# Fitting an antibody to a DUF6881 domain

An isoleucine on a surface loop marks this site on a DUF6881 domain-containing protein from Pseudomonadota. The binder that meets it is an antibody Fv, with a heavy chain (HC) and a light chain (LC). All structures and binding effects here are computed, and none is a laboratory measurement.

Target sequence: MSSYIYSKWHNSPENYPVEFYSELNNDRFETRKVEIFKDGSLGFASQKASSKTTKLGIAAVPPLNEIANQAEFDIKTITPQQFEAKWKEATEK

Starting design: VH: EVQLVQSGAEVKKPGSSVKVSCKASGGSLSKYALSWVRQAPGQGLEWMGVIYRNPRNTDYAQKFQGRVTITADESTSTAYMELSSLRSEDTAVYYCAREEGWDFPDYFAYWGQGTLVTVSS VL: NFMLTQPHSVSESPGKTVTISCTRSSGNIAGNLVQWYQQRPGSAPTTVIYRNNKRPSGVPDRFSGSIDSSSNSASLTISGLKTEDEADYYCQSVDLDTYTVVFGGGTKLTVL

In silico complex, binder last:
């Protein structure tokens, strides 16, 4: 059963994303991801395909409370429908 | 507390290969990216490559492409770095280091103690 | 890929302040995160600054990091120098186009 999260990175550097939409497997590894950059452009990644500079996360995503303790990040769970809408936006352009 | 414990020093001949191990104690490597970094005597740090845990892929520095292989054994919480076609310039201390980021490369919070590999005739 | 250039050595007296520079060869230093590591002789490196200016738990607040876009450089500043600060210092960043880690050449800090 997949889970879905949204993350926002406050004051991220220019070449890093501002927002992340992530689909996670039961072990909390990303299976699909959408990144939003400061210019509003979108990156995506899955095991099958990726945009040029976006890759699936390098490690398992920590429990949300561990991420929420970092002042730089906001994080919350989202619905599969919210993730799919963003995935479609990123991959169908 | 997580500690990264590496295999012991090795002496190798040119043209041979070396395989250095890095075992996590007090934790697991299975959820973290792990890099290998070397340091020749009197020289600086040189990144060699990384093994990711999802999708379980590797990236290598261009200098080492074709000579380095980084692997992991999840059942023993041990990672390996194998460097082939050794030359005297490969004499160095080899470190494993664990990335602290989950989404992108961040910083190396945990380092192994280092493994001296000496390549000599 | 870009390179990170550091002075080979710096020295300063106990109680004083030293700044170690890390200049990026191409692209904007502010565009990517910079880390700083301390390495004492015979030991593995340890992190003293991550994400440009943050300190891990246990690192004294006399260690600070900064970015200067005009010189395209990062800096590690150590105030109130102690003899225990004598070490090699490395800056590090990541080239996100290739996902490769880049280290600076290292700076030997001598405290006299």

Binder residues carry HC or LC and are numbered sequentially along each chain; unprefixed residues belong to the target. Each round starts from the best design so far and is judged against it.

## HC tyrosine 32 to valine, HC tryptophan 102 to threonine

HC Tyr32 only grazes Ala59, while HC Trp102 lies against Val61, Pro62, Ile67 and Phe73. Can shrinking both be regarded as beneficial? No, it is predicted to be detrimental.

HC Val32 still grazes Ala59. HC Thr102 keeps the backbone hydrogen bonds to Ile58 and Ala59 but loses the hydrophobic contacts, probably the greater cost.

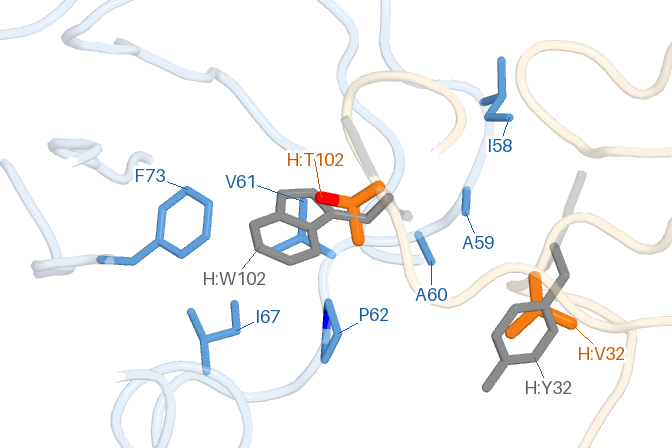
HC tryptophan 102 to threonine and tyrosine 32 to valine, with old side chains gray, new ones orange, and target residues including Val61 and Ile67 blue. Dashes in these pictures mark polar contacts in a single prediction; the description keeps to bonds found in a majority of the models.

## LC asparagine 32 to tyrosine

LC Asn32, in the first light-chain loop, hydrogen-bonds to Asn15. Is the tyrosine variant worth synthesizing for tighter binding? Likely yes: predicted binding improves, and the mutation is kept.

LC Tyr32 preserves the hydrogen bond and also rests against Asn15, so the ring seems to add contact without sacrificing polar pairing.

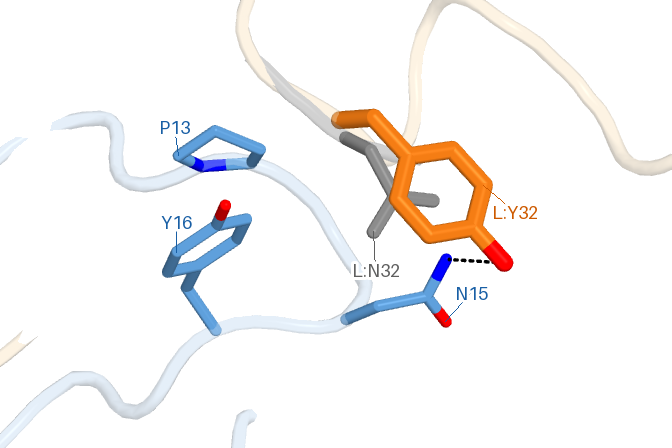
LC asparagine 32 to tyrosine, beside Pro13, Asn15 and Tyr16.

## HC aspartate 103 to leucine, HC phenylalanine 104 to tyrosine

In the third heavy-chain loop, HC Asp103 touches Phe20 and forms a salt bridge with Lys33, despite nearby Glu30 and Glu35. HC Phe104 meets Trp9, Tyr16 and Phe73. Do these mutations leave binding unchanged? No, modelled binding goes down.

HC Leu103 touches Phe20 and Phe73, while HC Tyr104 shifts toward Pro17 and Phe20 and hydrogen-bonds to Glu35. Losing the salt bridge may outweigh these gains, though neither mutation is tested alone.

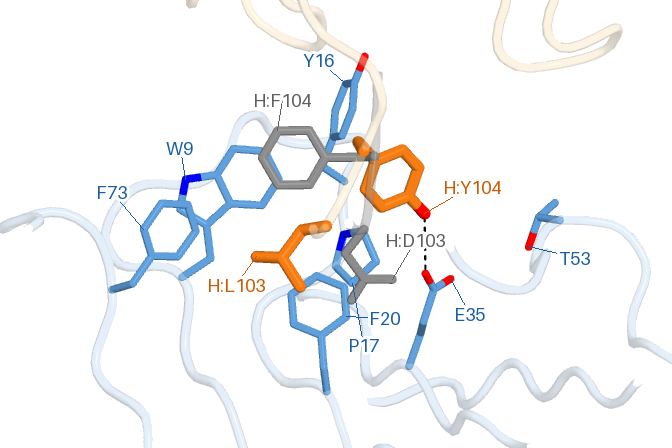
HC aspartate 103 to leucine and phenylalanine 104 to tyrosine, near Tyr16, Phe20 and Glu35.

## LC leucine 33 to tyrosine

LC Leu33 nestles among Trp9, Pro13 and Tyr16. If we make it tyrosine, do we lose affinity? Yes, predicted affinity falls.

LC Tyr33 gains a hydrogen bond to Trp9 but leaves Tyr16, and LC Gly31 loses a hydrogen bond to Asn15. The longer ring may fit this hydrophobic patch poorly.

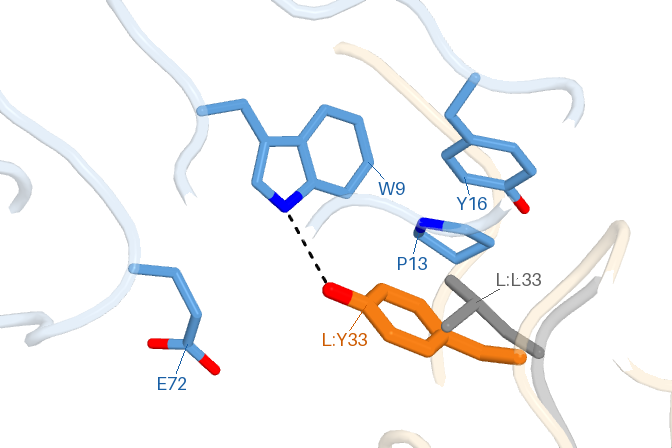
LC leucine 33 to tyrosine, with Trp9, Pro13 and Tyr16.

## HC lysine 31 to aspartate

HC Lys31, in the first heavy-chain loop, touches Ala60, and their backbones share a hydrogen bond. Can reversing its charge be considered beneficial? No, it is computed to be inconsequential, and lysine stays.

HC Asp31 makes both contacts too, suggesting that they need no particular charge.

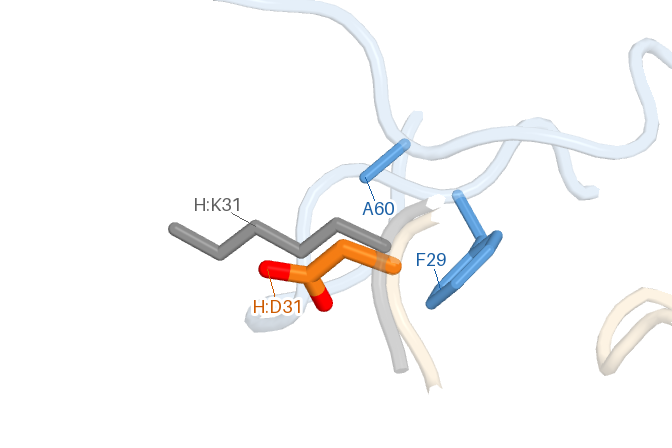
HC lysine 31 to aspartate, near Phe29 and Ala60.

## HC lysine 31 to isoleucine, LC leucine 33 to tryptophan

HC Lys31 sits on Ala60, and LC Leu33 on Trp9, Pro13 and Tyr16. Is this double variant worth making? No, it is predicted to bind far worse.

Both replacements keep those partners, but hydrogen bonds from LC Gly31 to Asn15 and HC Asn54 to Gln47 disappear. Crowding at LC position 33 would echo the tyrosine round, although the isoleucine may contribute.

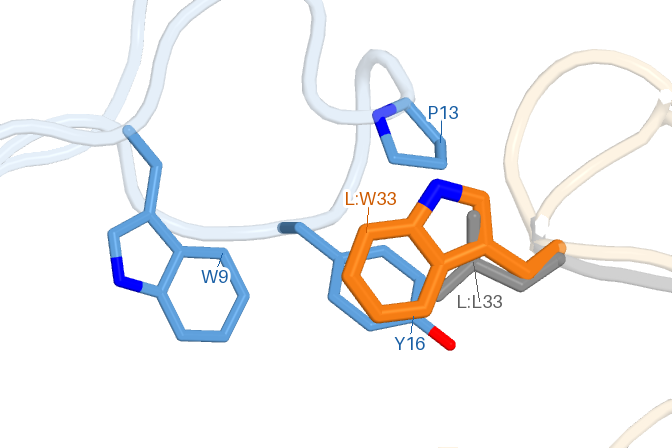
LC leucine 33 to tryptophan, among Trp9, Pro13 and Tyr16.

## HC serine 30 to valine, LC arginine 51 to methionine

HC Ser30 brushes Phe29. LC Arg51 hydrogen-bonds to Gln70, leans on Phe73 and forms a salt bridge with Glu72. Is binding unchanged with two nonpolar replacements? No, predicted binding drops sharply.

HC Val30 has no lasting contact, and LC Met51 touches only Trp9. Methionine cannot replace arginine's charge pairing or hydrogen bond, which plausibly explains much of the pair's loss.

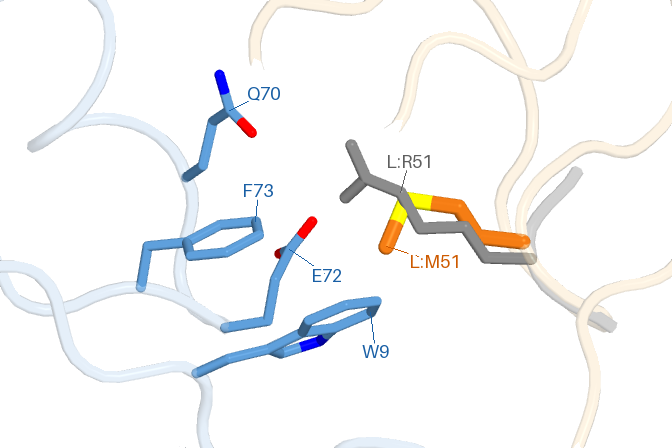
LC arginine 51 to methionine, with Trp9, Gln70, Glu72 and Phe73.

## HC phenylalanine 104 to tyrosine, LC tyrosine 99 to tryptophan

HC Phe104 contacts Trp9, Tyr16 and Phe73, and LC Tyr99, in the third light-chain loop, contacts Lys55. If we enlarge both, do we lose affinity? No, we are predicted to gain it, and both mutations carry forward.

HC Tyr104 lies against Tyr16, Pro17 and Phe20 and hydrogen-bonds to Glu35. LC Trp99 spans Lys55 and Ile58, and HC Glu99, HC Asp103 and HC Pro105 also gain contact with Ile58. Either mutation could be responsible. The same tyrosine appeared in an earlier losing pair, casting suspicion on its partner there, HC Leu103.

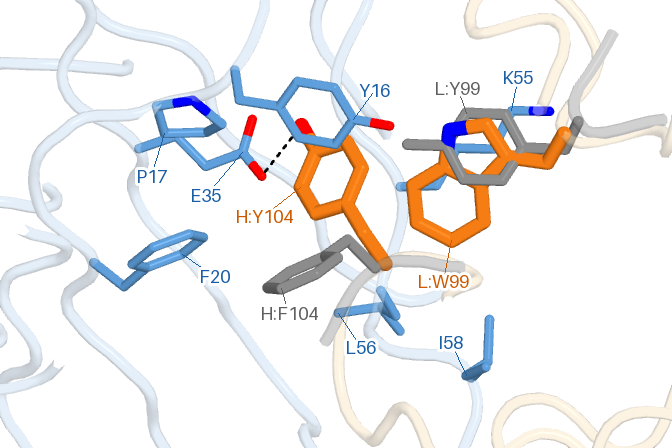
HC phenylalanine 104 to tyrosine and LC tyrosine 99 to tryptophan, with Phe20, Glu35, Lys55 and Ile58.

## HC lysine 31 to asparagine, LC tryptophan 99 to tyrosine

HC Lys31 meets Ala60, and LC Trp99 covers Lys55 and Ile58. Can this pair of mutations benefit engagement? No, it is modelled as strongly detrimental.

HC Asn31 retains Ala60. LC Tyr99 touches Ile58 but not Lys55, while HC Glu99 and HC Asp103 lose their hold on Ile58. Tryptophan may support that arrangement, but the asparagine's share is unknown.

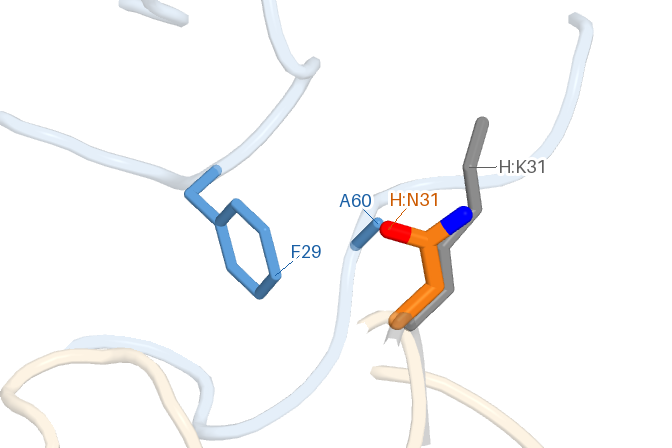
HC lysine 31 to asparagine, beside Phe29 and Ala60.

## HC tryptophan 102 to phenylalanine

HC Trp102 covers Val61, Pro62 and Ile67. Is the phenylalanine variant worth synthesizing for a tighter grip? Probably not; computed binding looks unchanged, so tryptophan remains.

HC Phe102 keeps those contacts and the backbone bonds, and also presses on Ala59. Set beside the threonine round, this suggests that either aromatic ring covers the patch adequately.

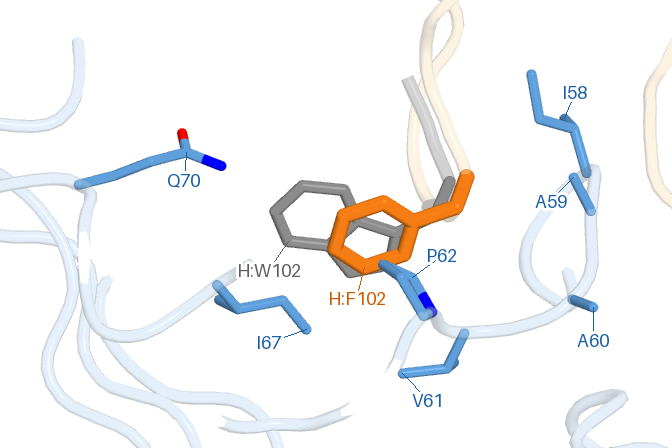
HC tryptophan 102 to phenylalanine, with Ala59, Val61, Pro62 and Ile67.

## LC glycine 31 to glutamate

LC Gly31 hydrogen-bonds to Asn15 through its backbone. Does glutamate leave binding unchanged? No, predicted binding falls steeply.

LC Glu31 still bonds to Asn15 and now touches Glu14, so the local contacts alone do not explain the drop. Repulsion from Glu14, or strain in a backbone suited to glycine, might.

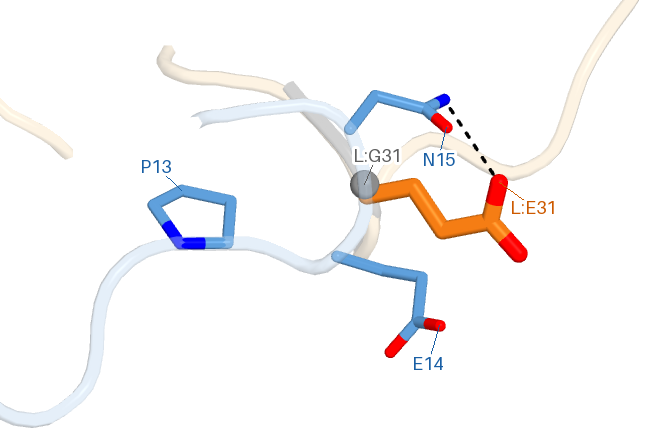
LC glycine 31 to glutamate, near Pro13, Glu14 and Asn15.

## HC proline 55 to phenylalanine

HC Pro55, in the second heavy-chain loop, has no consistent target contact at this stage. If we make it phenylalanine, do we lose affinity? No, modelled affinity rises, and the mutation is kept.

HC Phe55 finds no stable partner either. However, HC Arg53 leaves Phe29, settles against Leu56 and hydrogen-bonds to the backbones of Glu30 and Gly57. Removing a rigid proline may let the loop rearrange.

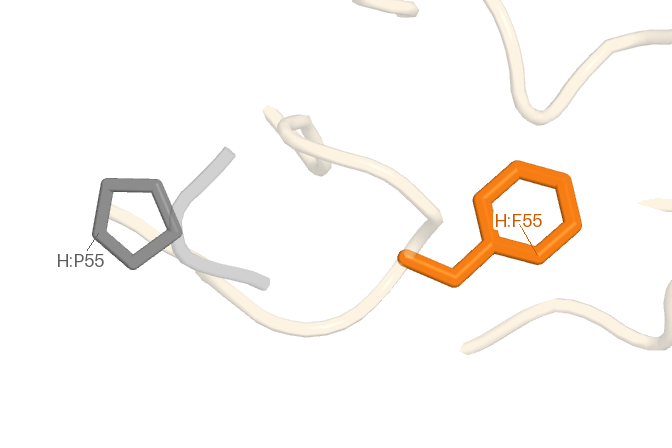
HC proline 55 to phenylalanine, with the old binder laid onto the new pose and no target residue close enough to draw.

## HC lysine 31 to tyrosine, LC leucine 33 to isoleucine

HC Lys31 still rests on Ala60, and LC Leu33 on Trp9, Pro13 and Tyr16. Can these substitutions be called beneficial? No, the predicted loss is large.

Both keep their partners, and HC Tyr31 adds Phe29, but LC Arg51 slips off Phe73 and LC Lys54 loses packing against Glu72. Isoleucine's branching near the backbone may disturb the light chain's fit, though the tyrosine cannot be cleared.

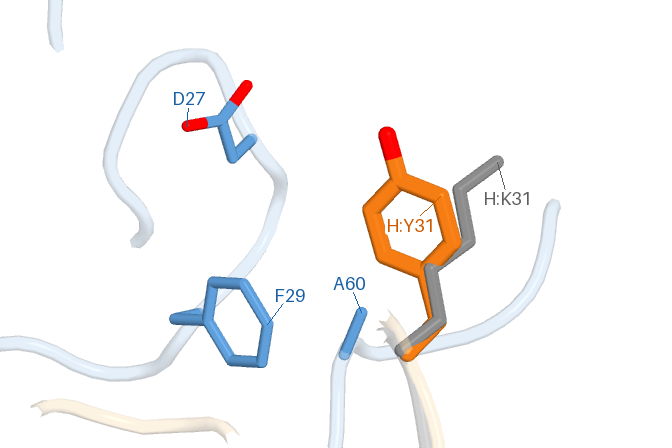
HC lysine 31 to tyrosine, with Asp27, Phe29 and Ala60.

## HC tyrosine 104 to valine, LC tryptophan 99 to tyrosine

HC Tyr104 bonds to Glu35 amid Tyr16, Pro17 and Phe20, and LC Trp99 now reaches Lys55, Leu56 and Ile58. Is a variant with both reduced worth making? No, it is expected to bind worse.

HC Val104 touches Trp9, Tyr16 and Phe20 but has no hydroxyl for Glu35, and LC Tyr99 retains only Lys55. Both losses plausibly matter.

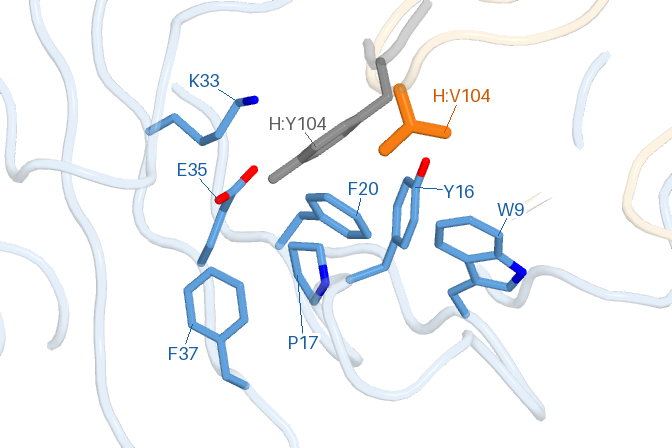
HC tyrosine 104 to valine, among Trp9, Tyr16, Phe20 and Glu35.

## HC glutamate 99 to arginine

HC Glu99 lies against Ile58. Does arginine leave binding as it is? No, computed binding declines.

HC Arg99 still touches Ile58, but HC Trp102 loses its backbone bonds to Ile58 and Ala59, as does HC Asp103 to Ile58. The longer, oppositely charged side chain may push their loop out of alignment.

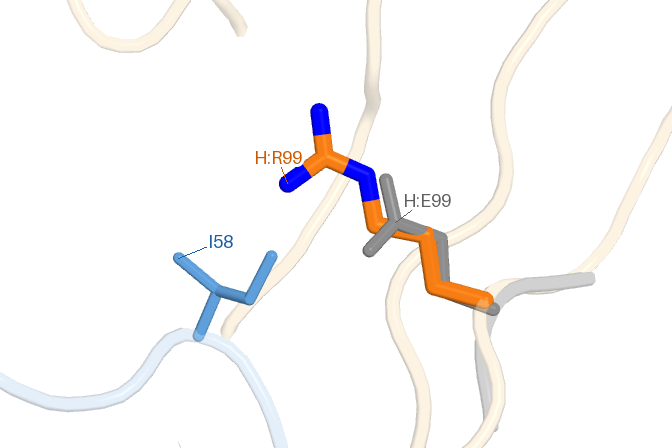
HC glutamate 99 to arginine, beside Ile58.

## What this target wants

The best design overall combines LC asparagine 32 to tyrosine, HC phenylalanine 104 to tyrosine, LC tyrosine 99 to tryptophan and HC proline 55 to phenylalanine. It is predicted to bind far better than the start, with a confidently modelled interface.

Final design: VH: EVQLVQSGAEVKKPGSSVKVSCKASGGSLSKYALSWVRQAPGQGLEWMGVIYRNFRNTDYAQKFQGRVTITADESTSTAYMELSSLRSEDTAVYYCAREEGWDYPDYFAYWGQGTLVTVSS VL: NFMLTQPHSVSESPGKTVTISCTRSSGNIAGYLVQWYQQRPGSAPTTVIYRNNKRPSGVPDRFSGSIDSSSNSASLTISGLKTEDEADYYCQSVDLDTWTVVFGGGTKLTVL

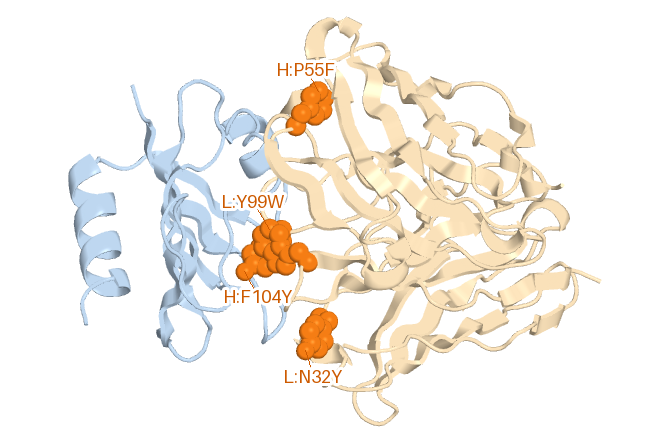
The final complex, with the target pale blue, the binder pale orange and side chains that differ from the start as orange spheres.

The predictions favor enclosing Ile58 and pairing with its loop's backbone through HC Arg53, HC Trp102 and HC Asp103. They favor tryptophan or phenylalanine at HC 102 over Val61, Pro62 and Ile67, and the combination of HC Tyr104 at Glu35 with LC Trp99 across Lys55 and Ile58. LC Tyr32 suits Asn15, while HC Phe55 appears to help indirectly.

They also favor keeping the salt bridges from HC Asp103 to Lys33 and LC Arg51 to Glu72, although that evidence comes from paired mutations. HC 31 accepts lysine or aspartate, whereas every variant replacing LC Leu33 fares worse. The changes to avoid, by these predictions, are large rings at LC 33, glutamate at LC 31, arginine at HC 99 and probably a small side chain at HC 102.